# Minibinder designs against a BrnT family toxin

Target, a BrnT family toxin from Pseudomonadota: MDVRYELNGLSFVWDARKASINPLRHDGITFEQAATVFFDPLFRLVDASRHDEARDAVIGYDATARLLFVVHIERSDEVIRLISARRATQEERRTHEHS

Starting binder, 94 residues: QKKEIIEALIQFFMSHFRDASSTSDFYRVFRKYISLAEDDDDDDDDDDFFEKFFNEIAKVFIDYFKKNGISEDTIEFHERLMKRAFKKIVRKAQ

Here is the predicted structure of the unmutated complex.
């Protein structure tokens, strides 16, 4: 079931089941917190495609200053679908901080 | 009023830039458009006024992104997101 979430002029959507599971799998990180990453002026877009699905990710700081890796799909109706969110790995952090 | 909308847009942008080294350039654009909004100008082309403001703010962002090594694909995504949020804030205030 899709959940719609509005934050500061951006529209997000996510699957309710994935949203309930994400904090259990990923250090308590919620999709509401992941949405705040899209307001980090220095977030970086990276390719996160899997097998037969094209996906993107952003690496950036959330509102509590955690560096997150947020998998999403940009929809044509100007809505961002959140798929998963986790802390960036140490390698991803080094690359982000030194690029 | 134009001034109130500009102030709301400034609040929005300021919430995301406290660590930016180029904050003075943002403040320069902010002061310019607050001053223009305070002029006794009953210009009916409000969309043009806000579009000009967005374009100047976007230029400051793009220069900042380039200085920080942000890829063109990432810059384009930032611009799309900023434009969506900008339009919503302007529309809500009207």
């Amino acid at each position: 079931m899709d959940v719609r979430y509005e934050l500061n002029g951006l529209s997000f959507v996510w699957d309710a089941r994935k949203a309930s599971i994400n904090p259990l799998r990923h250090d308590g990180i919620t999709f509401e917190q992941a949405a705040t990453v899209f307001f980090d002026p220095l977030f970086r877009l990276v390719d996160a495609s899997r097998h037969d699905e094209a996906r993107d990710a952003v690496i950036g700081y959330d509102a509590t200053a955690r560096l997150l890796f947020v998998v999403h799909i940009e929809r044509s109706d100007e809505v961002i679908r959140l798929i998963s969110a986790r802390r960036a790995t140490q390698e991803e952090r080094r690359t982000h901080e030194h690029s | 009023q134009k001034k109130e909308i500009i102030e709301a847009l400034i609040q929005f942008f300021m919430s995301h830039f406290r660590d930016a080294s180029s904050t003075s350039d943002f403040y320069r654009v902010f002061r310019k458009y607050i001053s223009l909004a305070e002029d006794d100008d009953d210009d009916d082309d409000d969309d043009d006024f806000f579009e000009k403001f967005f374009n100047e703010i976007a230029k400051v962002f793009i220069d900042y992104f380039k200085k920080n090594g942000i890829s063109e694909d990432t810059i384009e995504f930032h611009e799309r997101l900023m434009k969506r949020a900008f339009k919503k804030i302007v529309r809500k205030a009207q």

Every structure and every binding outcome described here was computed by a structure prediction model; none was measured.

## Helix 4 and the loop before it

The first design made three replacements in the binder: I70→T, D73→S and R84→K. Together they are predicted to weaken binding by a large margin, so the starting binder stayed the running best. In that binder, I70 sat in the loop before helix 4 and touched the target's L42 and R44. D73, at the start of the helix, only brushed the target's L45, while R84 formed a salt bridge with the target's E74 and lay against its E78. The model could not place the variant with confidence, so no new contacts can be read. Threonine is smaller and more polar than isoleucine, which may suit L42 less well, but the three changes cannot be separated.

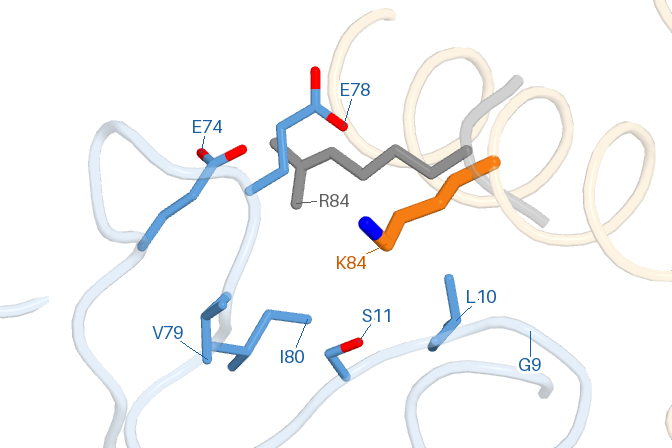
Close-up of R84→K, with the old side chain in gray, the new one in orange and target residues including L10, E74 and E78 in blue. Here and below, any dashes link polar atoms that lie close in one sampled model; the text goes by what most predictions agree on, which may be fewer bonds.

The next design replaced two helix 4 residues, H78→N and R80→I. It is computed to be strongly unfavorable, and neither change was kept. H78 had rested against the target's P41 and F43 and hydrogen-bonded to the backbone of F43; R80 had paired with the target's E74 in a salt bridge. Again the model gave no reliable placement. Isoleucine carries no charge to offer E74, a likely cost, though the share due to H78→N is unknown.

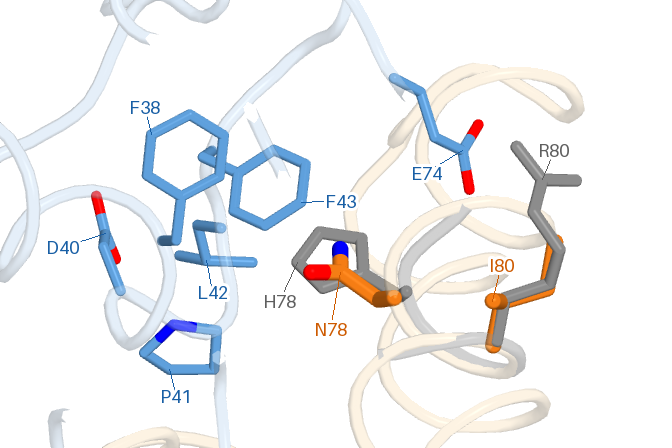
Close-up of H78→N and R80→I, the variant laid onto the earlier design's pose, with target residues including P41, F43 and E74.

## Helix 1 and helix 4 together

This design paired F12→G in helix 1 with H78→V in helix 4. Predicted binding is far weaker, and the running best did not change. F12 had covered the target's N8 and F39, and H78 had made its contacts with P41 and F43. With the variant's position unresolved, the loss can only be inferred: glycine has no side chain to cover F39, and valine cannot hydrogen-bond through its side chain as H78 did with the F43 backbone. Either change, or both, could be responsible.

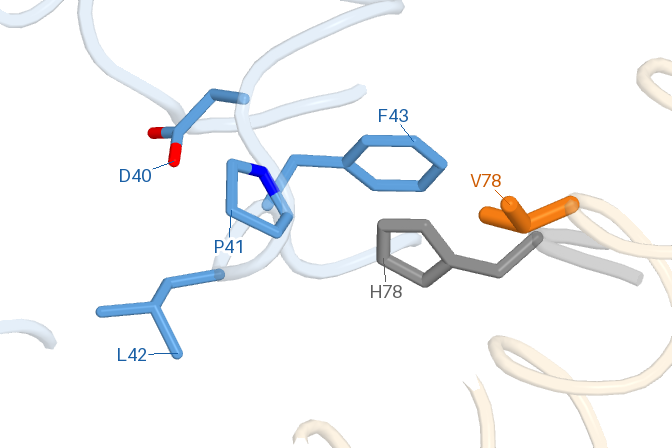
Close-up of H78→V, with the target's D40, P41, L42 and F43.

Another pair followed, H16→V in helix 1 and H78→F in helix 4. This too is predicted to weaken binding greatly, and both replacements were dropped. H16 had touched the target's F39 and hydrogen-bonded to its backbone. Phenylalanine at 78 keeps an aromatic ring but loses the polar group that had reached the F43 backbone, which may matter here. Without a trustworthy pose, the pair cannot show which position was at fault.

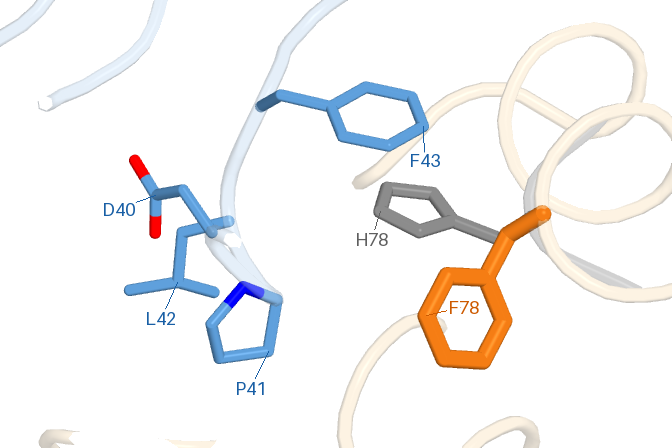
Close-up of H78→F, with the target's D40, P41, L42 and F43.

## Helix 1 and the loop after it

Two aromatic residues were replaced next, F12→Y in helix 1 and F17→Y in the loop that follows. The pair is predicted to strengthen binding, and the design became the running best. Y12 still lay against the target's N8 and now hydrogen-bonded to its backbone, although contact with F39 was lost. Y17 kept the contact with the target's P41 that F17 had made. Tyrosine keeps the ring and adds a hydroxyl, which probably suits the polar surroundings of N8; how much each change gave is not known.

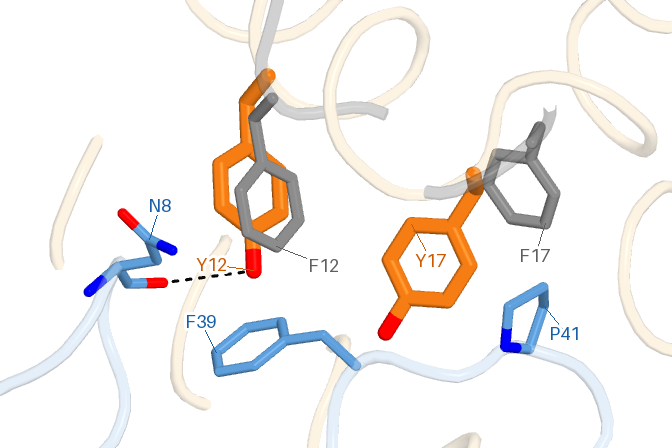
Close-up of F12→Y and F17→Y, with the target's N8, F39 and P41.

Helix 1 then received a single replacement, H16→V. It is computed to be favorable, and it was carried forward. In the running best, H16 touched the target's N8 and F39 but no longer showed its earlier hydrogen bond to the F39 backbone. V16 touched the same two residues. A plausible reading is that a small nonpolar side chain suits F39 better than a polar ring does.

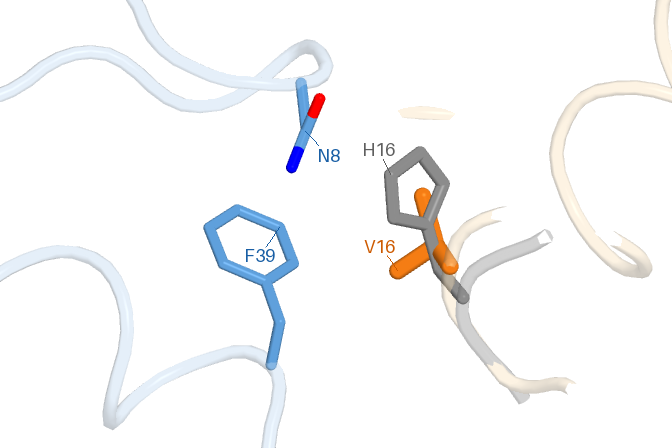
Close-up of H16→V, with the target's N8 and F39.

## Helix 4 and its neighbors

T74→D, near the start of helix 4, was made alone. Predicted binding is far weaker, and T74 was retained. T74 had contacted the target's F43 and R44 and hydrogen-bonded to the backbone of L45. D74 kept that hydrogen bond and the contact with R44 and also touched L45, but it lost F43. Nearby, the binder's F77 let go of the target's V58 and H72, and K87 lost a salt bridge with E78. A charged side chain is probably a poor neighbor for F43, even with the target's R44 close by.

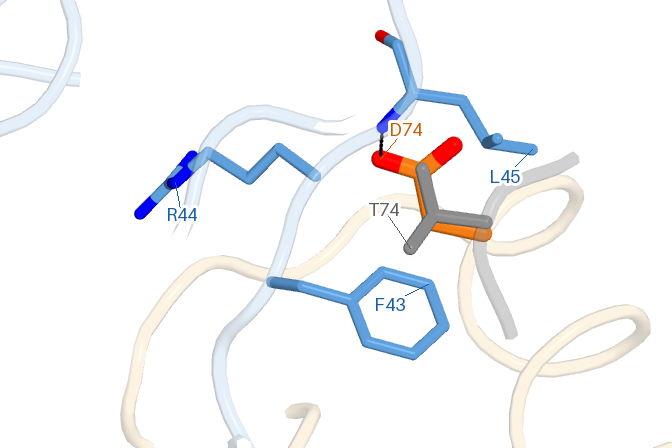
Close-up of T74→D, with the target's F43, R44 and L45.

Three replacements came together in the next design: V16→A in helix 1, Y64→F in helix 3 and R84→Y in helix 4. The set is predicted to weaken binding heavily, and none was kept. V16 had covered the target's N8 and F39, Y64 had touched L42, and R84 had held its salt bridge with E74 while lying against E78. The model found no dependable arrangement for the variant. Losing the positive charge at 84 and some bulk at 16 may both have hurt, but nothing here separates them.

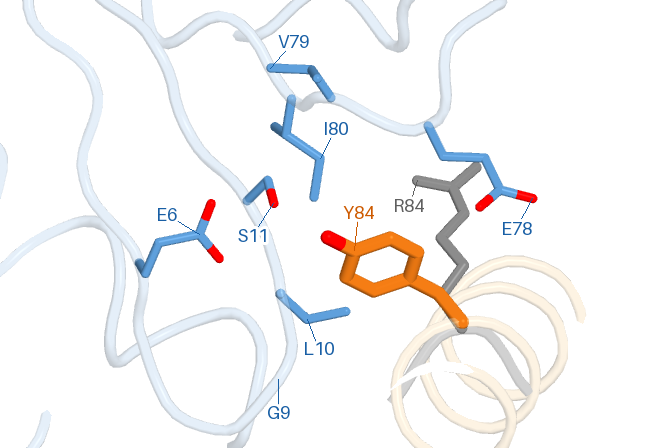
Close-up of R84→Y, the variant laid onto the earlier design's pose, with target residues including E6, L10 and E78.

R84→M was then made by itself. Its predicted binding is essentially unchanged, so R84 stayed. M84 gave up the salt bridge with the target's E74, kept its contact with E78 and gained one with L10. The new nonpolar contact may have made up for the lost charge pairing.

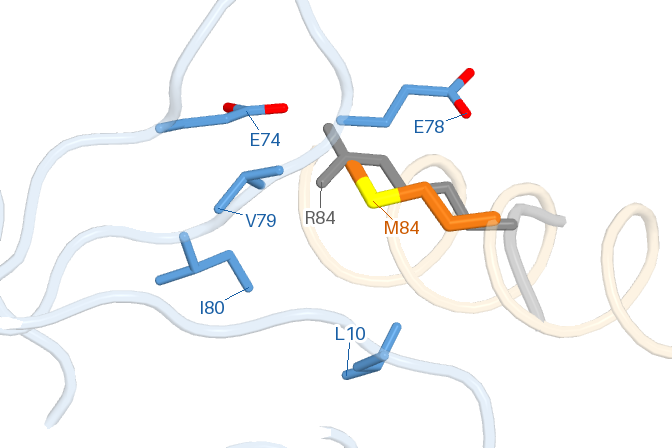
Close-up of R84→M, with target residues including L10, E74 and E78.

The following design combined I70→V in the loop with K88→N near the end of helix 4. It is computed to be far less favorable than the running best, and both were discarded. I70 had touched the target's L42 and R44; K88 had formed a salt bridge with E6, touched G9 and hydrogen-bonded to S11. The variant's pose was too uncertain to read. Asparagine cannot replace the charge that faced E6, and valine is slightly smaller than isoleucine, but the size of the drop is not explained.

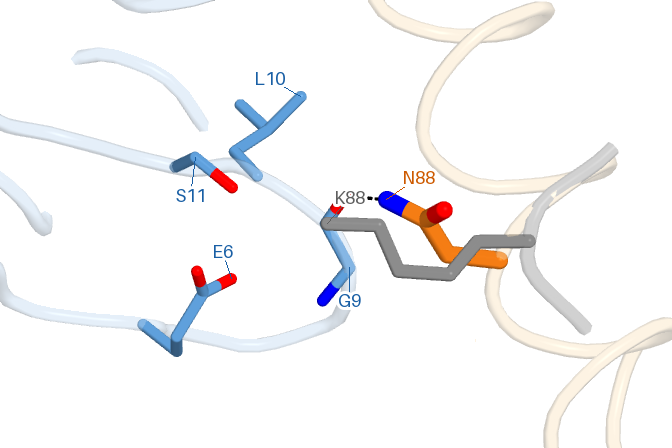
Close-up of K88→N, with the target's E6, G9, L10 and S11.

F77→Y and A85→M, both in helix 4, were tried as a pair. Predicted binding is weaker, and the running best stood. Y77 lost the target's F38 but kept F43, L45, V58, H72 and E74, and gained a hydrogen bond to H72. M85 added L10 and F39 to the contact with G9 that A85 already had. Elsewhere, the binder's L81 lost F38 and K87 lost its salt bridge with E78. Since contacts were gained as well as lost, they do not clearly explain the result.

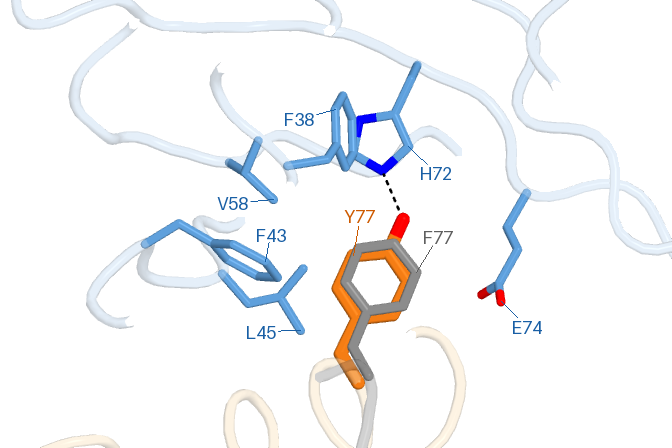
Close-up of F77→Y, with target residues including F38, F43, H72 and E74.

T74→D returned, this time joined by F77→Y. The combination is predicted to weaken binding by a large margin, and it was not adopted. D74 behaved as it had alone, holding the L45 backbone but losing F43. Y77 again hydrogen-bonded to the target's H72, while contacts with F38 and E74 disappeared. T74→D alone had brought a similarly large drop, so the acidic residue probably accounts for much of this one.

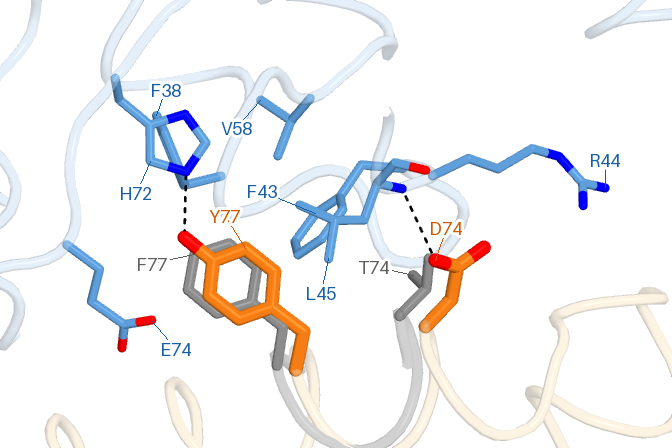
Close-up of F77→Y and T74→D, with target residues including F43, R44, L45 and H72.

R84→M also came back, now with K88→N. This pair is computed to be unfavorable, and the arginine and lysine remained. M84 touched the target's L10, D77 and E78 but had no salt bridge with E74. N88 lost the salt bridge with E6 and the hydrogen bond to S11, and hydrogen-bonded to the G9 backbone instead. Removing two positive charges at once from a region containing E6, E74 and E78 is a likely cause.

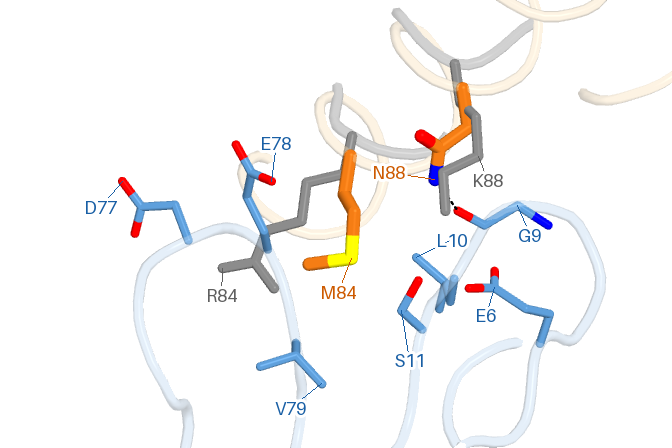
Close-up of R84→M and K88→N, with target residues including E6, G9, L10 and E78.

## Helix 3, away from the target

V60→I changed a helix 3 residue with no steady contact with the target. Predicted binding is about the same, and V60 was left in place. I60 made no steady contact either, though the binder's Y17 picked up one with the target's F39. A small change in size away from the interface would be expected to matter little.

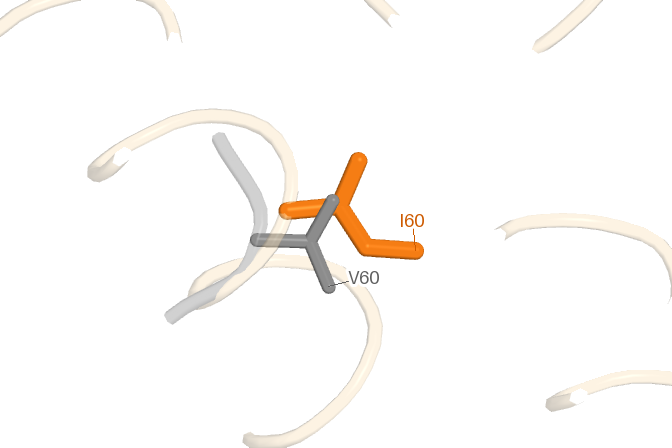
Close-up of V60→I, with no target residue close enough to be drawn.

The next design joined F50→A, also in helix 3 and clear of the target, to K88→N. It is predicted to bind about as well as the running best, which was kept. N88 again traded its contacts with E6 and S11 for a hydrogen bond to the G9 backbone. The binder's Y64 gained P41 and A85 gained L10, which may have offset the loss. K88→N was therefore tolerated in this setting, and is unlikely to explain the large drop seen with I70→V by itself.

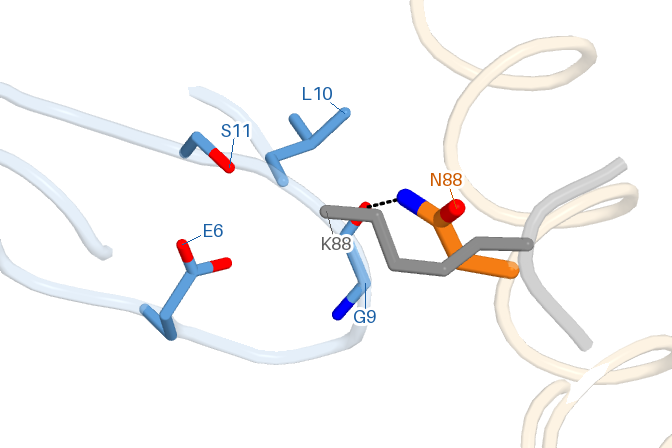
Close-up of K88→N, with the target's E6, G9, L10 and S11.

## Helix 4 at L45, H72 and E74

Three replacements were made together: F65→L in helix 3, and D73→K and F77→Y in helix 4. Predicted binding is stronger, and the design became the running best. L65 kept only a marginal hold on the target's P41 and L42, where F65 had a firmer one on P41, but the binder's F61 now reached P41. K73 lay against L45, which D73 had hardly met, and Y77 hydrogen-bonded to H72. Lysine's long chain may suit L45 better than short, acidic aspartate. F77→Y had appeared in two weaker designs, so the gain cannot be credited to it alone.

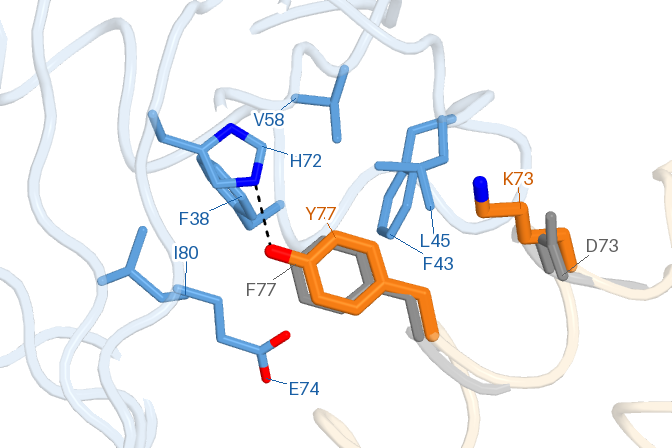
Close-up of F77→Y and D73→K, with target residues including F43, L45, H72 and E74.

S21→G, in a loop without steady target contact, was combined with R80→K in helix 4. The pair is predicted to strengthen binding, and both were carried forward. K80 sat only at the edge of the target's E74, without the salt bridge R80 had made. Meanwhile, the binder's Y77 gained a hydrogen bond to E74, R84 one to the E78 backbone and K88 one to the G9 backbone. N68 lost its backbone hydrogen bond to R44. Lysine keeps the positive charge near E74, which may be why the change was tolerated, but the separate effects are unknown.

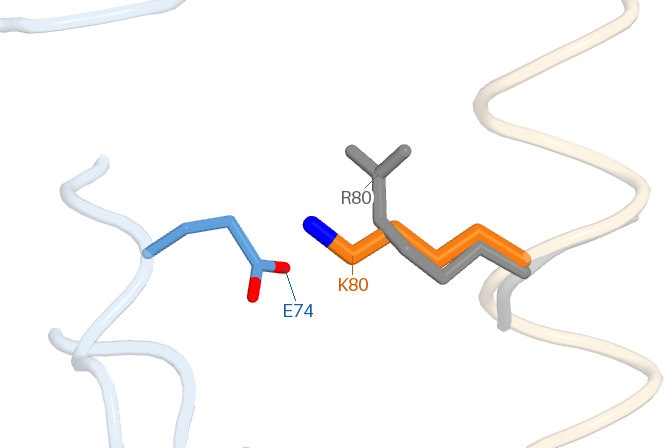
Close-up of R80→K, with the target's E74.

## The final complex

This last design is the overall best, and its predicted binding is far stronger than the starting binder's. It carries F12→Y, H16→V, F17→Y, S21→G, F65→L, D73→K, F77→Y and R80→K.

Final binder: QKKEIIEALIQYFMSVYRDAGSTSDFYRVFRKYISLAEDDDDDDDDDDFFEKFFNEIAKVFIDYLKKNGISEKTIEYHEKLMKRAFKKIVRKAQ

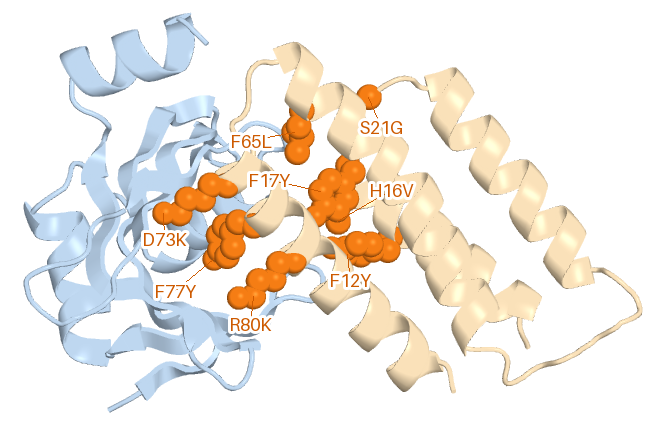
The whole final complex, target in pale blue and binder in pale orange, with the side chains that differ from the start as orange spheres.

## What this target wants from a binder

The predictions favor a helix 4 that matches a mixed surface. At 74, a small side chain that can hydrogen-bond, such as threonine, suits F43 and the L45 backbone; aspartate was costly alone and in combination. At 78, histidine is the safest choice: asparagine, valine and phenylalanine all appeared in much weaker designs, though always beside another change. Tyrosine at 77 can reach H72 and E74, but its value seems to depend on its partners.

Near E6, E74 and E78, positive side chains at 80, 84 and 88 are favored. Single losses at 84 or 88 could be tolerated, while losing both together was unfavorable. Lysine served at 80 in the final design.

On helix 1, the evidence favors a small nonpolar residue at 16, where valine helped on its own, and an aromatic one at 12, where tyrosine can hydrogen-bond to the N8 backbone. In the loop before helix 4, isoleucine at 70 is worth keeping against L42 and R44, since threonine and valine both occurred in much weaker designs, though never alone.

What to avoid is an acidic residue beside F43, the removal of several positive charges at once, and changes to several contact residues together, which leave the cause of any loss unclear.